# Reading a nanobody interface on a ChrR-like cupin

The surface covered by this nanobody had two parts: a face of β-strands rich in aromatic and aliphatic side chains, and the neighbouring loops near the N-terminus. It belonged to a ChrR-like cupin domain-containing protein from Myxococcia.

Target sequence: MATYTSDKSYTAQTEDMPWACAPTAGISFKSLRFDPLTGAGAVLIHMTPNSVYPRHIAHGGMDLLVVDGSVTYIGSLVGRGGFIHVPPGTEHEPTSASGCVLYATFAGKVENLHNLWSPRAPAAG

Starting nanobody: QVQLQESGGGLVQAGGSLRLSCAASGRTSGIEAMGWFRQAPGTEREFVAAIDWRFEVTYYADSVKGRFTISIDKAKNTVYLQMNSLKPEDTAVYYCAALGQEWVFSRKWYWGQGTQVTVSS

Computed backbone of the complex, before any changes:
């Protein structure tokens, strides 16, 4: 396995970063860290009121912290400052009636279980 | 869709230096990192160096650390690889790579066509 070494730590003021729109209406995000070898990373997620994050599997698990607003996870309403641990391999489909901002860190690839991943195929040769 | 154009490869004697360039075009707004991989005949493609686009954090394979320097020019969407103290074992096709957003949790590598670097003894 090839290894590599980061040569510095870094900081970011996330309020200065632009939100990127996800393919799903009502979902946007900010990428804070992504390891291309493992698929691990960290993101901020913004969900608009009454939005649903489509069902997905976190193969390396996921930890979530509610930064603002609230999210419903497996019937539990989790508000600002609330923490959610998602074990590896768990399917989940969080929803947010009020809207929210979530911090998420994941230790491996995250697989979308809906056909949200259908960008146009690369141009046929 | 991201297109990558490499330049700067060639033949150089051991101990010499070479600078590779790679310019990105197309949908570049989603690029999170750019870097270089290399492949010698009969081997797997191996990571050489990468730089995070927003934070400019650099990453190097152990085999090139201290000899190679990666840098970017964000205004030109261009990444550079300065290769010093070249050795015959650095001989390979060097591929520019860009890591682009695909959706919230996943990314996709885009690849250039490669540029040959040959280090003679």
């Amino acid at each position: 396995m090839a290894t590599y070494t980061s040569d510095k730590s870094y900081t970011a003021q996330t309020e200065d970063m632009p939100w990127a729109c996800a393919p799903t209406a009502g979902i946007s995000f900010k990428s804070l860290r992504f390891d291309p070898l493992t698929g691990a990373g960290a993101v901020l997620i913004h969900m608009t009121p009454n939005s649903v994050y489509p069902r997905h599997i976190a193969h390396g698990g996921m930890d979530l912290l509610v930064v603002d607003g609230s999210v419903t996870y497996i019937g539990s309403l989790v508000g600002r400052g609330g923490f959610i641990h998602v074990p590896p391999g768990t399917e989940h489909e969080p929803t947010s009636a009020s809207g929210c901002v979530l911090y998420a860190t994941f230790a491996g690839k995250v697989e979308n279980l809906h056909n949200l991943w259908s960008p146009r195929a690369p141009a046929a040769g | 869709q991201v297109q990558l154009q490499e330049s700067g490869g060639g033949l150089v004697q051991a101990g010499g230096s070479l600078r590779l360039s790679c310019a990105a075009s197309g949908r570049t707004s989603g690029i999170e990192a750019m870097g270089w991989f290399r492949q010698a005949p009969g081997t797997e493609r191996e990571f050489v160096a990468a730089i995070d686009w927003r934070f400019e954090v650099t990453y190097y394979a152990d085999s090139v650390k201290g000899r190679f320097t990666i840098s970017i020019d964000k205004a030109k969407n261009t990444v550079y690889l300065q290769m010093n103290s070249l050795k015959p074992e650095d001989t390979a096709v060097y591929y520019c790579a860009a890591l682009g957003q695909e959706w919230v949790f996943s990314r996709k590598w885009y690849w250039g066509q490669g540029t040959q670097v040959t280090v003679s003894s």

All structures and changes in binding here were computed by a structure prediction model, and none was measured. Residues are numbered sequentially along each chain, without an antibody numbering scheme.

At the start, the binder's CDR3 lay against the strands, with its Val104 and Phe105 among hydrophobic side chains, while CDR2 covered the target's Tyr10, Ala12 and Met17. Each design was made from, and compared with, the best one so far, called the baseline.

## 1. Position 103 in CDR3

According to the structural model, Trp103Gly greatly increased binding. The tryptophan had rested against the target's Pro23 and Asn112, whereas glycine only grazed Pro23 and Phe29. The binder's Phe105 also lost contact with the target's Val43 and Ile45.

Lost contacts cannot readily explain a gain. Perhaps the bulky indole had hindered the loop's fit, or glycine allowed a more suitable backbone conformation. This design became the baseline.

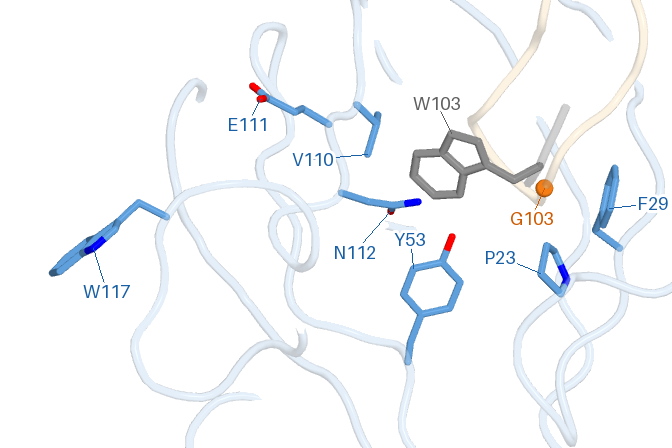
Trp103Gly near the target's Pro23, Phe29 and Asn112, with the old side chain gray, the new one orange and target residues blue. Only one of the repeated predictions is pictured each time, with dashes for its possible hydrogen bonds; the discussion ignores those that don't recur across predictions.

## 2. Positions 57, 99, 104 and 109

With Val57His in CDR2 and Leu99Phe, Val104Leu and Trp109Met in CDR3, predicted affinity was severely compromised. The model could not place the binder reliably.

The original side chains had all packed on the target: Val57 on Tyr10, Leu99 on Phe34 and Pro36, Val104 on Phe29, Ile45 and Tyr53, and Trp109 on Pro36. Reshaping these hydrophobic contacts together may have spoiled the fit, but no single edit could be blamed. The baseline stayed.

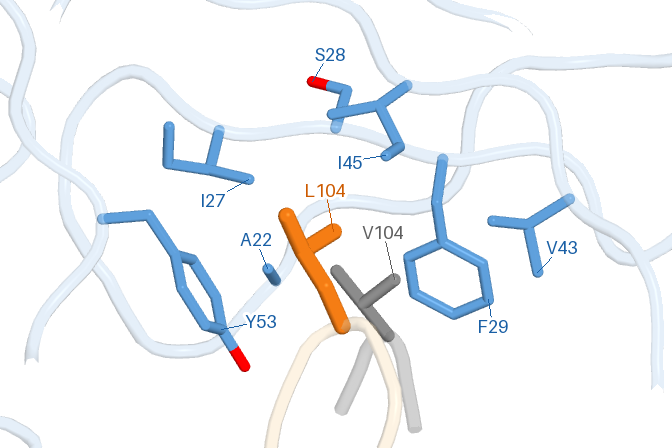
Val104Leu among the target's Phe29, Val43, Ile45 and Tyr53.

## 3. Position 107 in CDR3

Carrying Arg107Leu, the binder was predicted to bind far worse than the baseline. Arginine had hydrogen-bonded to the target's Ser31 and lain against Phe34. Leucine is shorter and its side chain cannot hydrogen-bond, which may have mattered, although no dependable pose emerged to check. The edit was dropped.

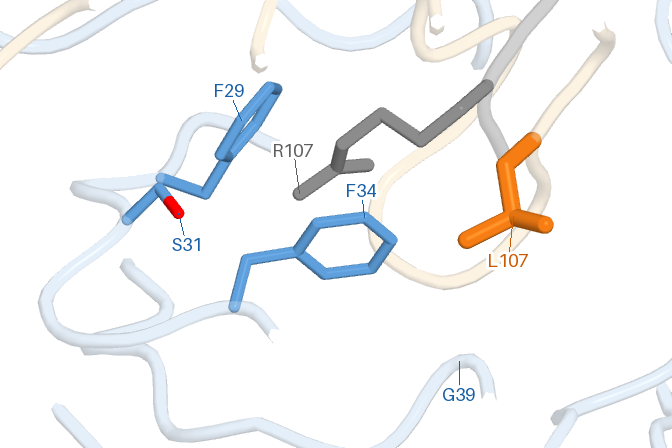
Arg107Leu beside the target's Ser31 and Phe34.

## 4. Position 52 in CDR2

In the model, Asp52Leu greatly increased binding. Aspartate had made no consistent contact, but leucine packed against the target's Pro36, as did the binder's Tyr59. Further along the binder, Asp62 gained a backbone-to-backbone hydrogen bond with the target's Thr3, and Lys65 hydrogen-bonded to Thr5.

A carboxylate is costly to shield from water, so a nonpolar side chain probably suited this greasy surface better. The new baseline carried Gly103 and Leu52.

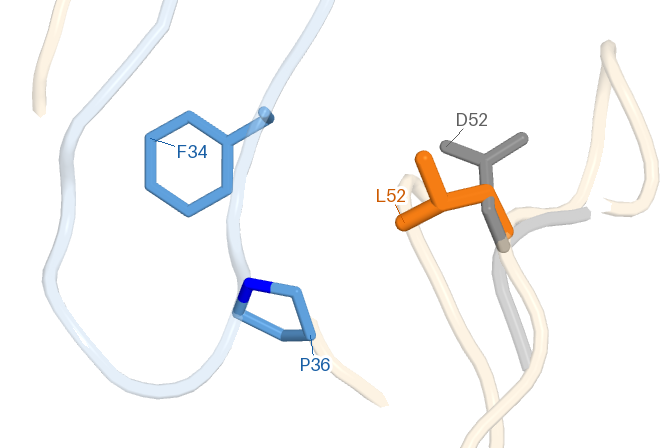
Asp52Leu near the target's Phe34 and Pro36.

## 5. Positions 56, 57, 106 and 107

Computed affinity fell steeply with Glu56Gly and Val57Pro in CDR2 and Ser106Asp and Arg107Tyr in CDR3. No trustworthy complex was obtained.

Glu56 and Ser106 had only brushed the target's Lys8 and Asn112, respectively, while Val57 had packed on its Lys8 and Tyr10, and Arg107 on its Phe34. Placing flexible glycine beside rigid proline could have distorted CDR2, though the effects were not separable. None was kept.

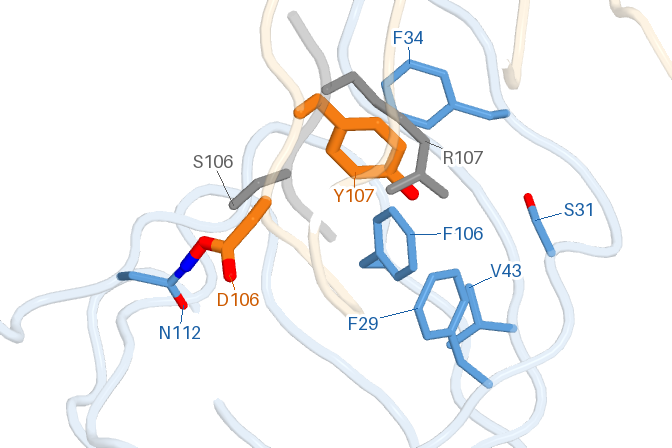
Arg107Tyr and Ser106Asp with the target's Ser31, Phe34 and Asn112.

## 6. Positions 52, 55, 56 and 59

Carrying Leu52Pro, Phe55Lys, Glu56Asp and Tyr59Val, all in CDR2, the binder was expected to bind much more weakly. Its position on the target became uncertain.

Phe55 had nestled among the target's Tyr10, Ala12, Met17 and Leu32, a largely nonpolar setting ill suited to lysine's charge. Leu52 and Tyr59 had both covered the target's Pro36, while Glu56 had hardly reached it at Lys8 or anywhere else. Lost hydrophobic packing was a plausible collective cause. The baseline stood.

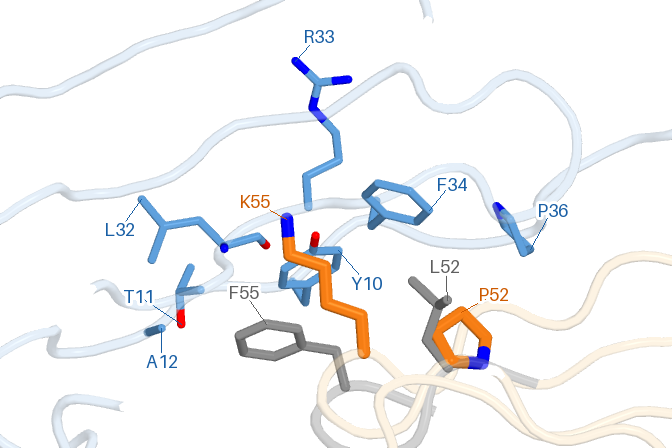
Phe55Lys and Leu52Pro, laid onto the earlier design's pose, near the target's Tyr10, Ala12, Leu32 and Pro36.

## 7. Position 107 again

According to the model, Arg107Phe sharply decreased binding. Phenylalanine packed on the target's Phe34, as arginine had, and the binder's Tyr59 gained a hydrogen bond to that residue's backbone. However, the binder's Glu32 lost the target's Phe34, and Leu52 lost its Pro36.

The ring apparently unsettled its neighbours in this setting, even while keeping its own contact. Arginine was retained.

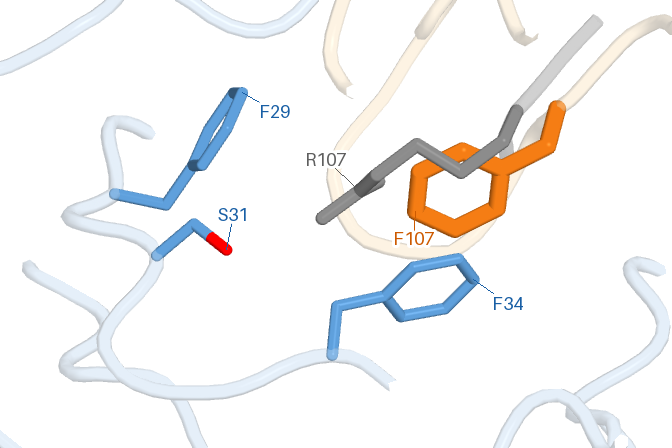
Arg107Phe beside the target's Phe29, Ser31 and Phe34.

## 8. Position 54 in CDR2

Predicted affinity was essentially unaltered by Arg54Gln. Arginine had leaned on the target's Met17, whereas the shorter, neutral glutamine found no lasting partner. Neither that contact nor the positive charge seemed to contribute much. The baseline was unchanged.

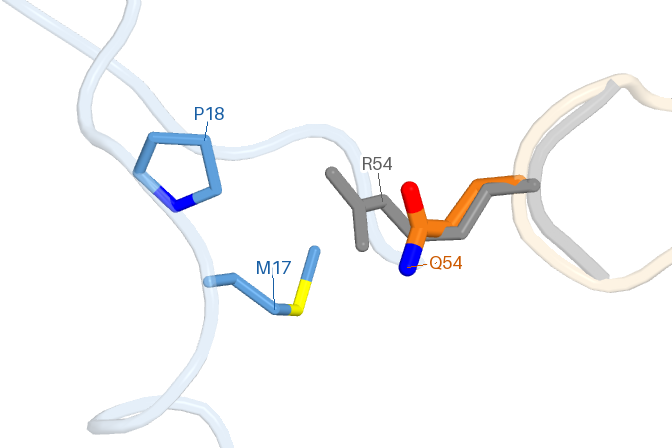
Arg54Gln near the target's Met17 and Pro18.

## 9. Positions 50, 103, 104 and 105

Carrying Ala50Val in CDR2 and Gly103Ala, Val104Leu and Phe105Tyr in CDR3, the binder was predicted to bind worse than the baseline.

Every new side chain was larger and touched more of the target. Val50 and Ala103 turned glancing contacts into packing on Pro36 and Pro23, respectively. Leu104 additionally reached the target's Val43, and Tyr105 its His56. Crowding, or a hydroxyl in nonpolar surroundings, might have outweighed these additions, but the contacts did not identify a cause. The edits were discarded.

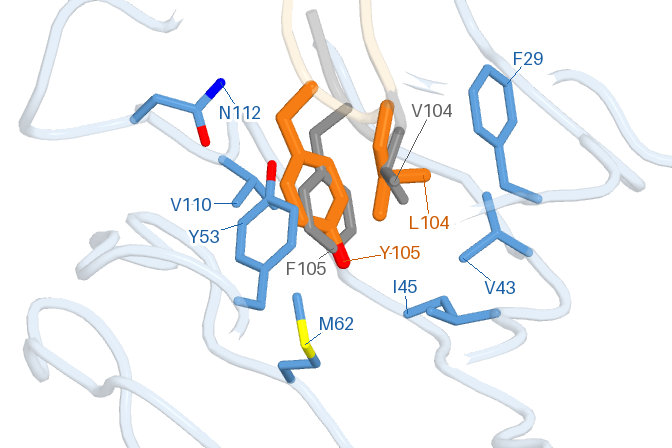
Phe105Tyr and Val104Leu among the target's Phe29, Val43, Ile45, Tyr53 and Met62.

## 10. Positions 54, 103, 106 and 107

The model indicated that Arg54Ile, Gly103Trp, Ser106Asp and Arg107Tyr together greatly decreased binding. Ile54 scarcely met the target's Met17, Asp106 skimmed its Val110 and Asn112, and Tyr107 kept the contact with its Phe34.

The restored tryptophan packed on the target's Pro23, Thr24 and Asn112, while the binder's Val104 left Ile45 and picked up Ala22. New hydrogen bonds from the binder's Thr58 and Tyr59 did not compensate. The result agreed with design 1 in disfavoring bulk at 103, without isolating it. The baseline remained.

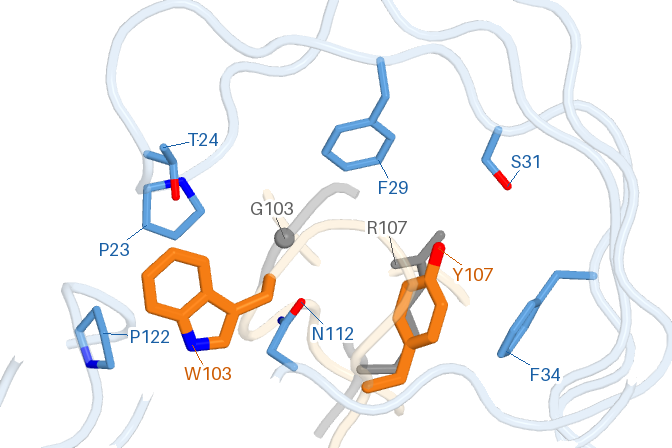
Gly103Trp and Arg107Tyr with the target's Pro23, Thr24, Phe34 and Asn112.

## 11. Position 104 in CDR3

Modelled affinity was heavily compromised by Val104Ile. Isoleucine kept valine's contacts with the target's Phe29, Ile45 and Tyr53 and added Ile27 and Val43. Elsewhere, the binder's Leu52 came away from the target's Pro36.

One extra carbon may have been enough to alter how the whole binder sat, a reading also compatible with both Leu104 designs. Valine stayed.

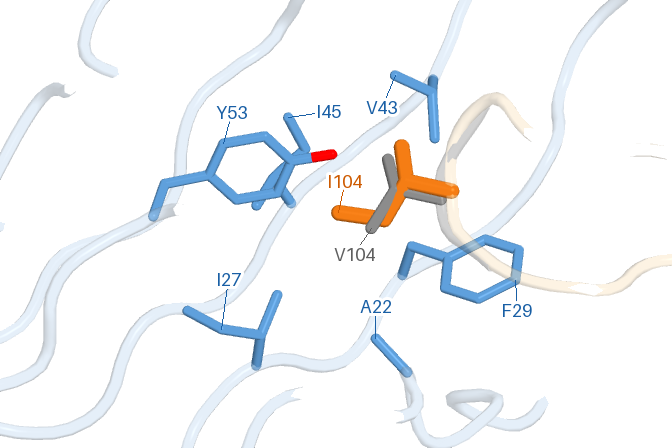
Val104Ile among the target's Ile27, Phe29, Val43, Ile45 and Tyr53.

## 12. Positions 52, 57, 99 and 101

Carrying Leu52Tyr and Val57Trp in CDR2 and Leu99Val and Gln101Met in CDR3, the binder was predicted to bind far worse. The model settled on no credible arrangement.

Large aromatics replaced the side chains that had fitted against the target's Pro36, Lys8 and Tyr10. Meanwhile, Leu99 was shortened beside the target's Phe34 and Pro36, and Gln101 lost its amide beside Phe29. Overfilling one region while underfilling another was a possible cause. Nothing was carried forward.

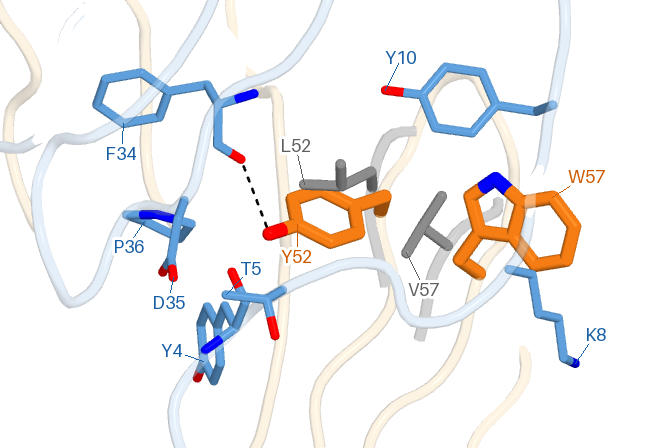
Leu52Tyr and Val57Trp near the target's Lys8, Tyr10 and Pro36.

## 13. Position 33 in CDR1

According to the prediction, Ala33Leu decreased binding. Alanine had just reached the target's Pro36, but leucine packed on its Tyr4, and the binder shifted.

The binder's Leu52, Arg54 and Thr58 found new contacts with the target's Tyr10, Pro18 and Lys8, while its Glu32, Phe47 and Leu52 lost the target's Phe34, Leu37 and Pro36. The larger side chain seemed to force an unfavorable exchange, and alanine was kept.

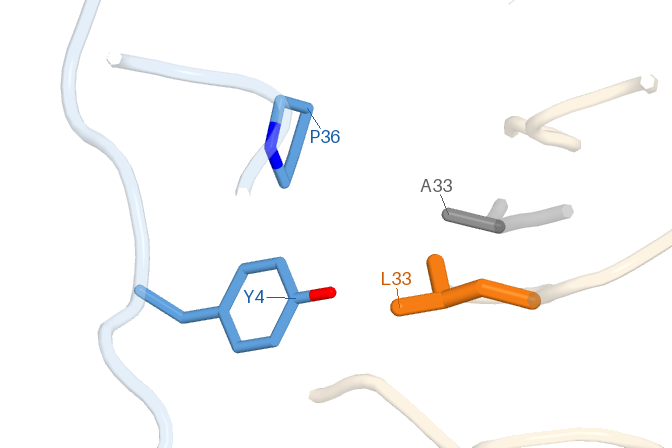
Ala33Leu near the target's Tyr4 and Pro36.

## 14. Positions 99, 102, 106 and 107

Expected affinity dropped sharply with Leu99Trp, Glu102Ala, Ser106Thr and Arg107Gly, all in CDR3. No reliable binding geometry was found.

Glu102 and Ser106 had been marginal, near the target's Pro23 and Asn112. Leu99 and Arg107 had both covered its Phe34, so enlarging one and removing the other's side chain could have disrupted that patch. The baseline held.

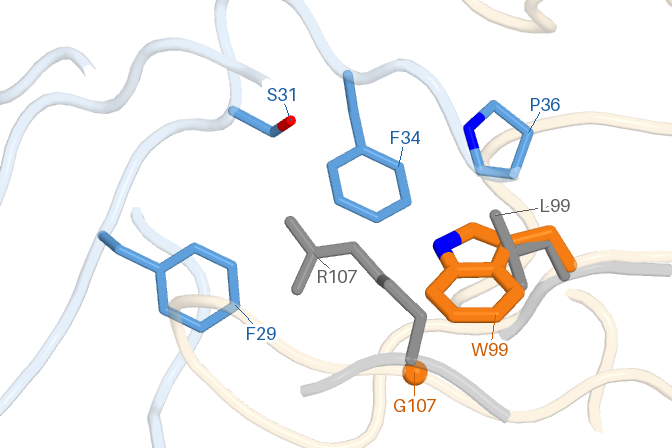
Leu99Trp and Arg107Gly beside the target's Phe34 and Pro36.

## 15. Positions 32, 100, 106 and 107

Carrying Glu32Phe in CDR1 and Gly100Leu, Ser106Asp and Arg107Phe in CDR3, the binder was predicted to bind better than the baseline.

Phe32 gave up glutamate's hydrogen bond to the target's Ser31 and packed along Ser31, Arg33 and Phe34. Phe107 also lay on that Phe34, and Asp106 turned a faint contact with the target's Asn112 into a hydrogen bond. Leu100, like glycine, made no stable contact. The binder shifted, bringing framework Phe37 and Phe47 onto the target's N-terminus while Leu52 and Tyr59 left its Pro36.

Arg107Phe alone had been unfavorable, and Ser106Asp had appeared in two unfavorable combinations, so context evidently mattered. Phe32 may have complemented Phe107, but no edit could be credited individually. All four entered the baseline.

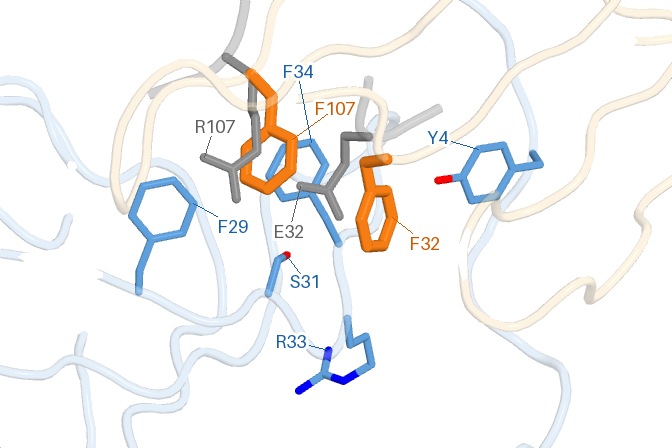
Glu32Phe and Arg107Phe with the target's Ser31, Arg33 and Phe34.

## 16. Positions 52, 55, 105 and 106

In the model, Leu52Val and Phe55Met in CDR2, with Phe105Leu and Asp106Ser in CDR3, greatly decreased binding. The complex could no longer be modelled with confidence.

Leu52 had packed on the target's Tyr4 and Tyr10, and Phe55 in its Tyr10 patch. Phe105 had sat among the target's Tyr53, Met62, Phe106 and Val110, and Asp106 had bonded to its Asn112. Smaller side chains probably filled these sites less well, though their separate costs were unknown. The baseline was retained.

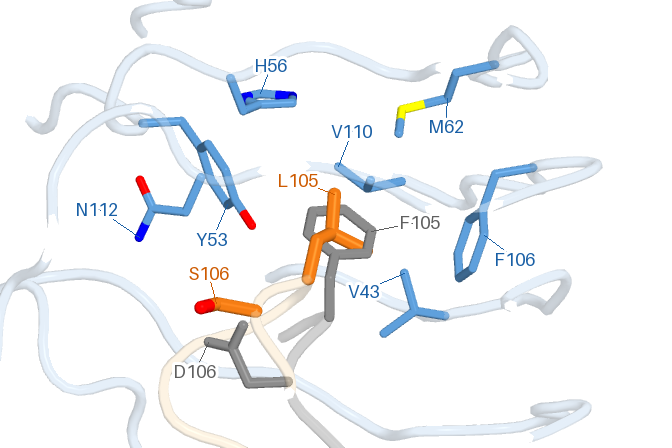
Phe105Leu and Asp106Ser with the target's Tyr53, Met62, Phe106, Val110 and Asn112.

## What this target wants from a binder

Design 15 was the best overall, with a confidently modelled interface and far stronger predicted binding than the start. It carried Glu32Phe, Asp52Leu, Gly100Leu, Trp103Gly, Ser106Asp and Arg107Phe.

Final nanobody: QVQLQESGGGLVQAGGSLRLSCAASGRTSGIFAMGWFRQAPGTEREFVAAILWRFEVTYYADSVKGRFTISIDKAKNTVYLQMNSLKPEDTAVYYCAALLQEGVFDFKWYWGQGTQVTVSS

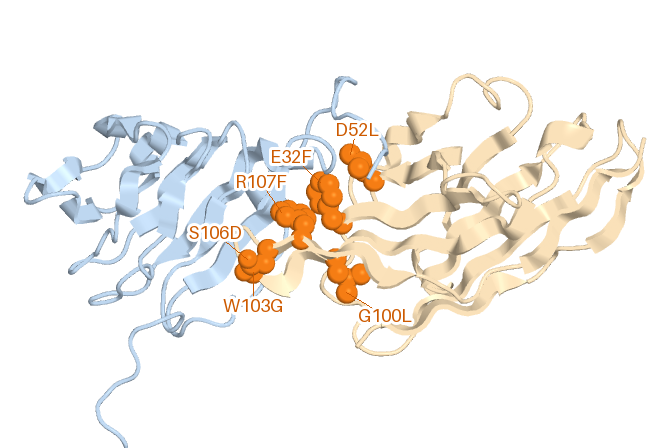
The final complex, with the target pale blue, the binder pale orange and side chains that differ from the start as orange spheres.

On the strand face, the predictions favored a compact valine at binder position 104 against the target's Phe29, Val43, Ile45 and Tyr53, preceded by glycine at 103. Next to it, Phe105 occupied the Tyr53 and Met62 pocket, although it was never edited alone.

On the N-terminal loops, they favored leucine over aspartate at binder position 52, finally seated against the target's Tyr4 and Tyr10. The binder's Phe55, Val57 and Tyr59 completed this packing, while position 54 tolerated glutamine.

Around the target's Phe34 and Pro36, the best model used the binder's Phe32, Leu99, Phe107 and Trp109. Phe32 and Phe107 were favored as part of a set with Leu100 and with Asp106, which bonded to the target's Asn112.

The predictions argued against extra bulk at binder positions 33, 103 and 104, and against replacing Arg107 with leucine or phenylalanine in isolation. Above all, they favored side chains that fitted their sites over those that merely touched more of the target.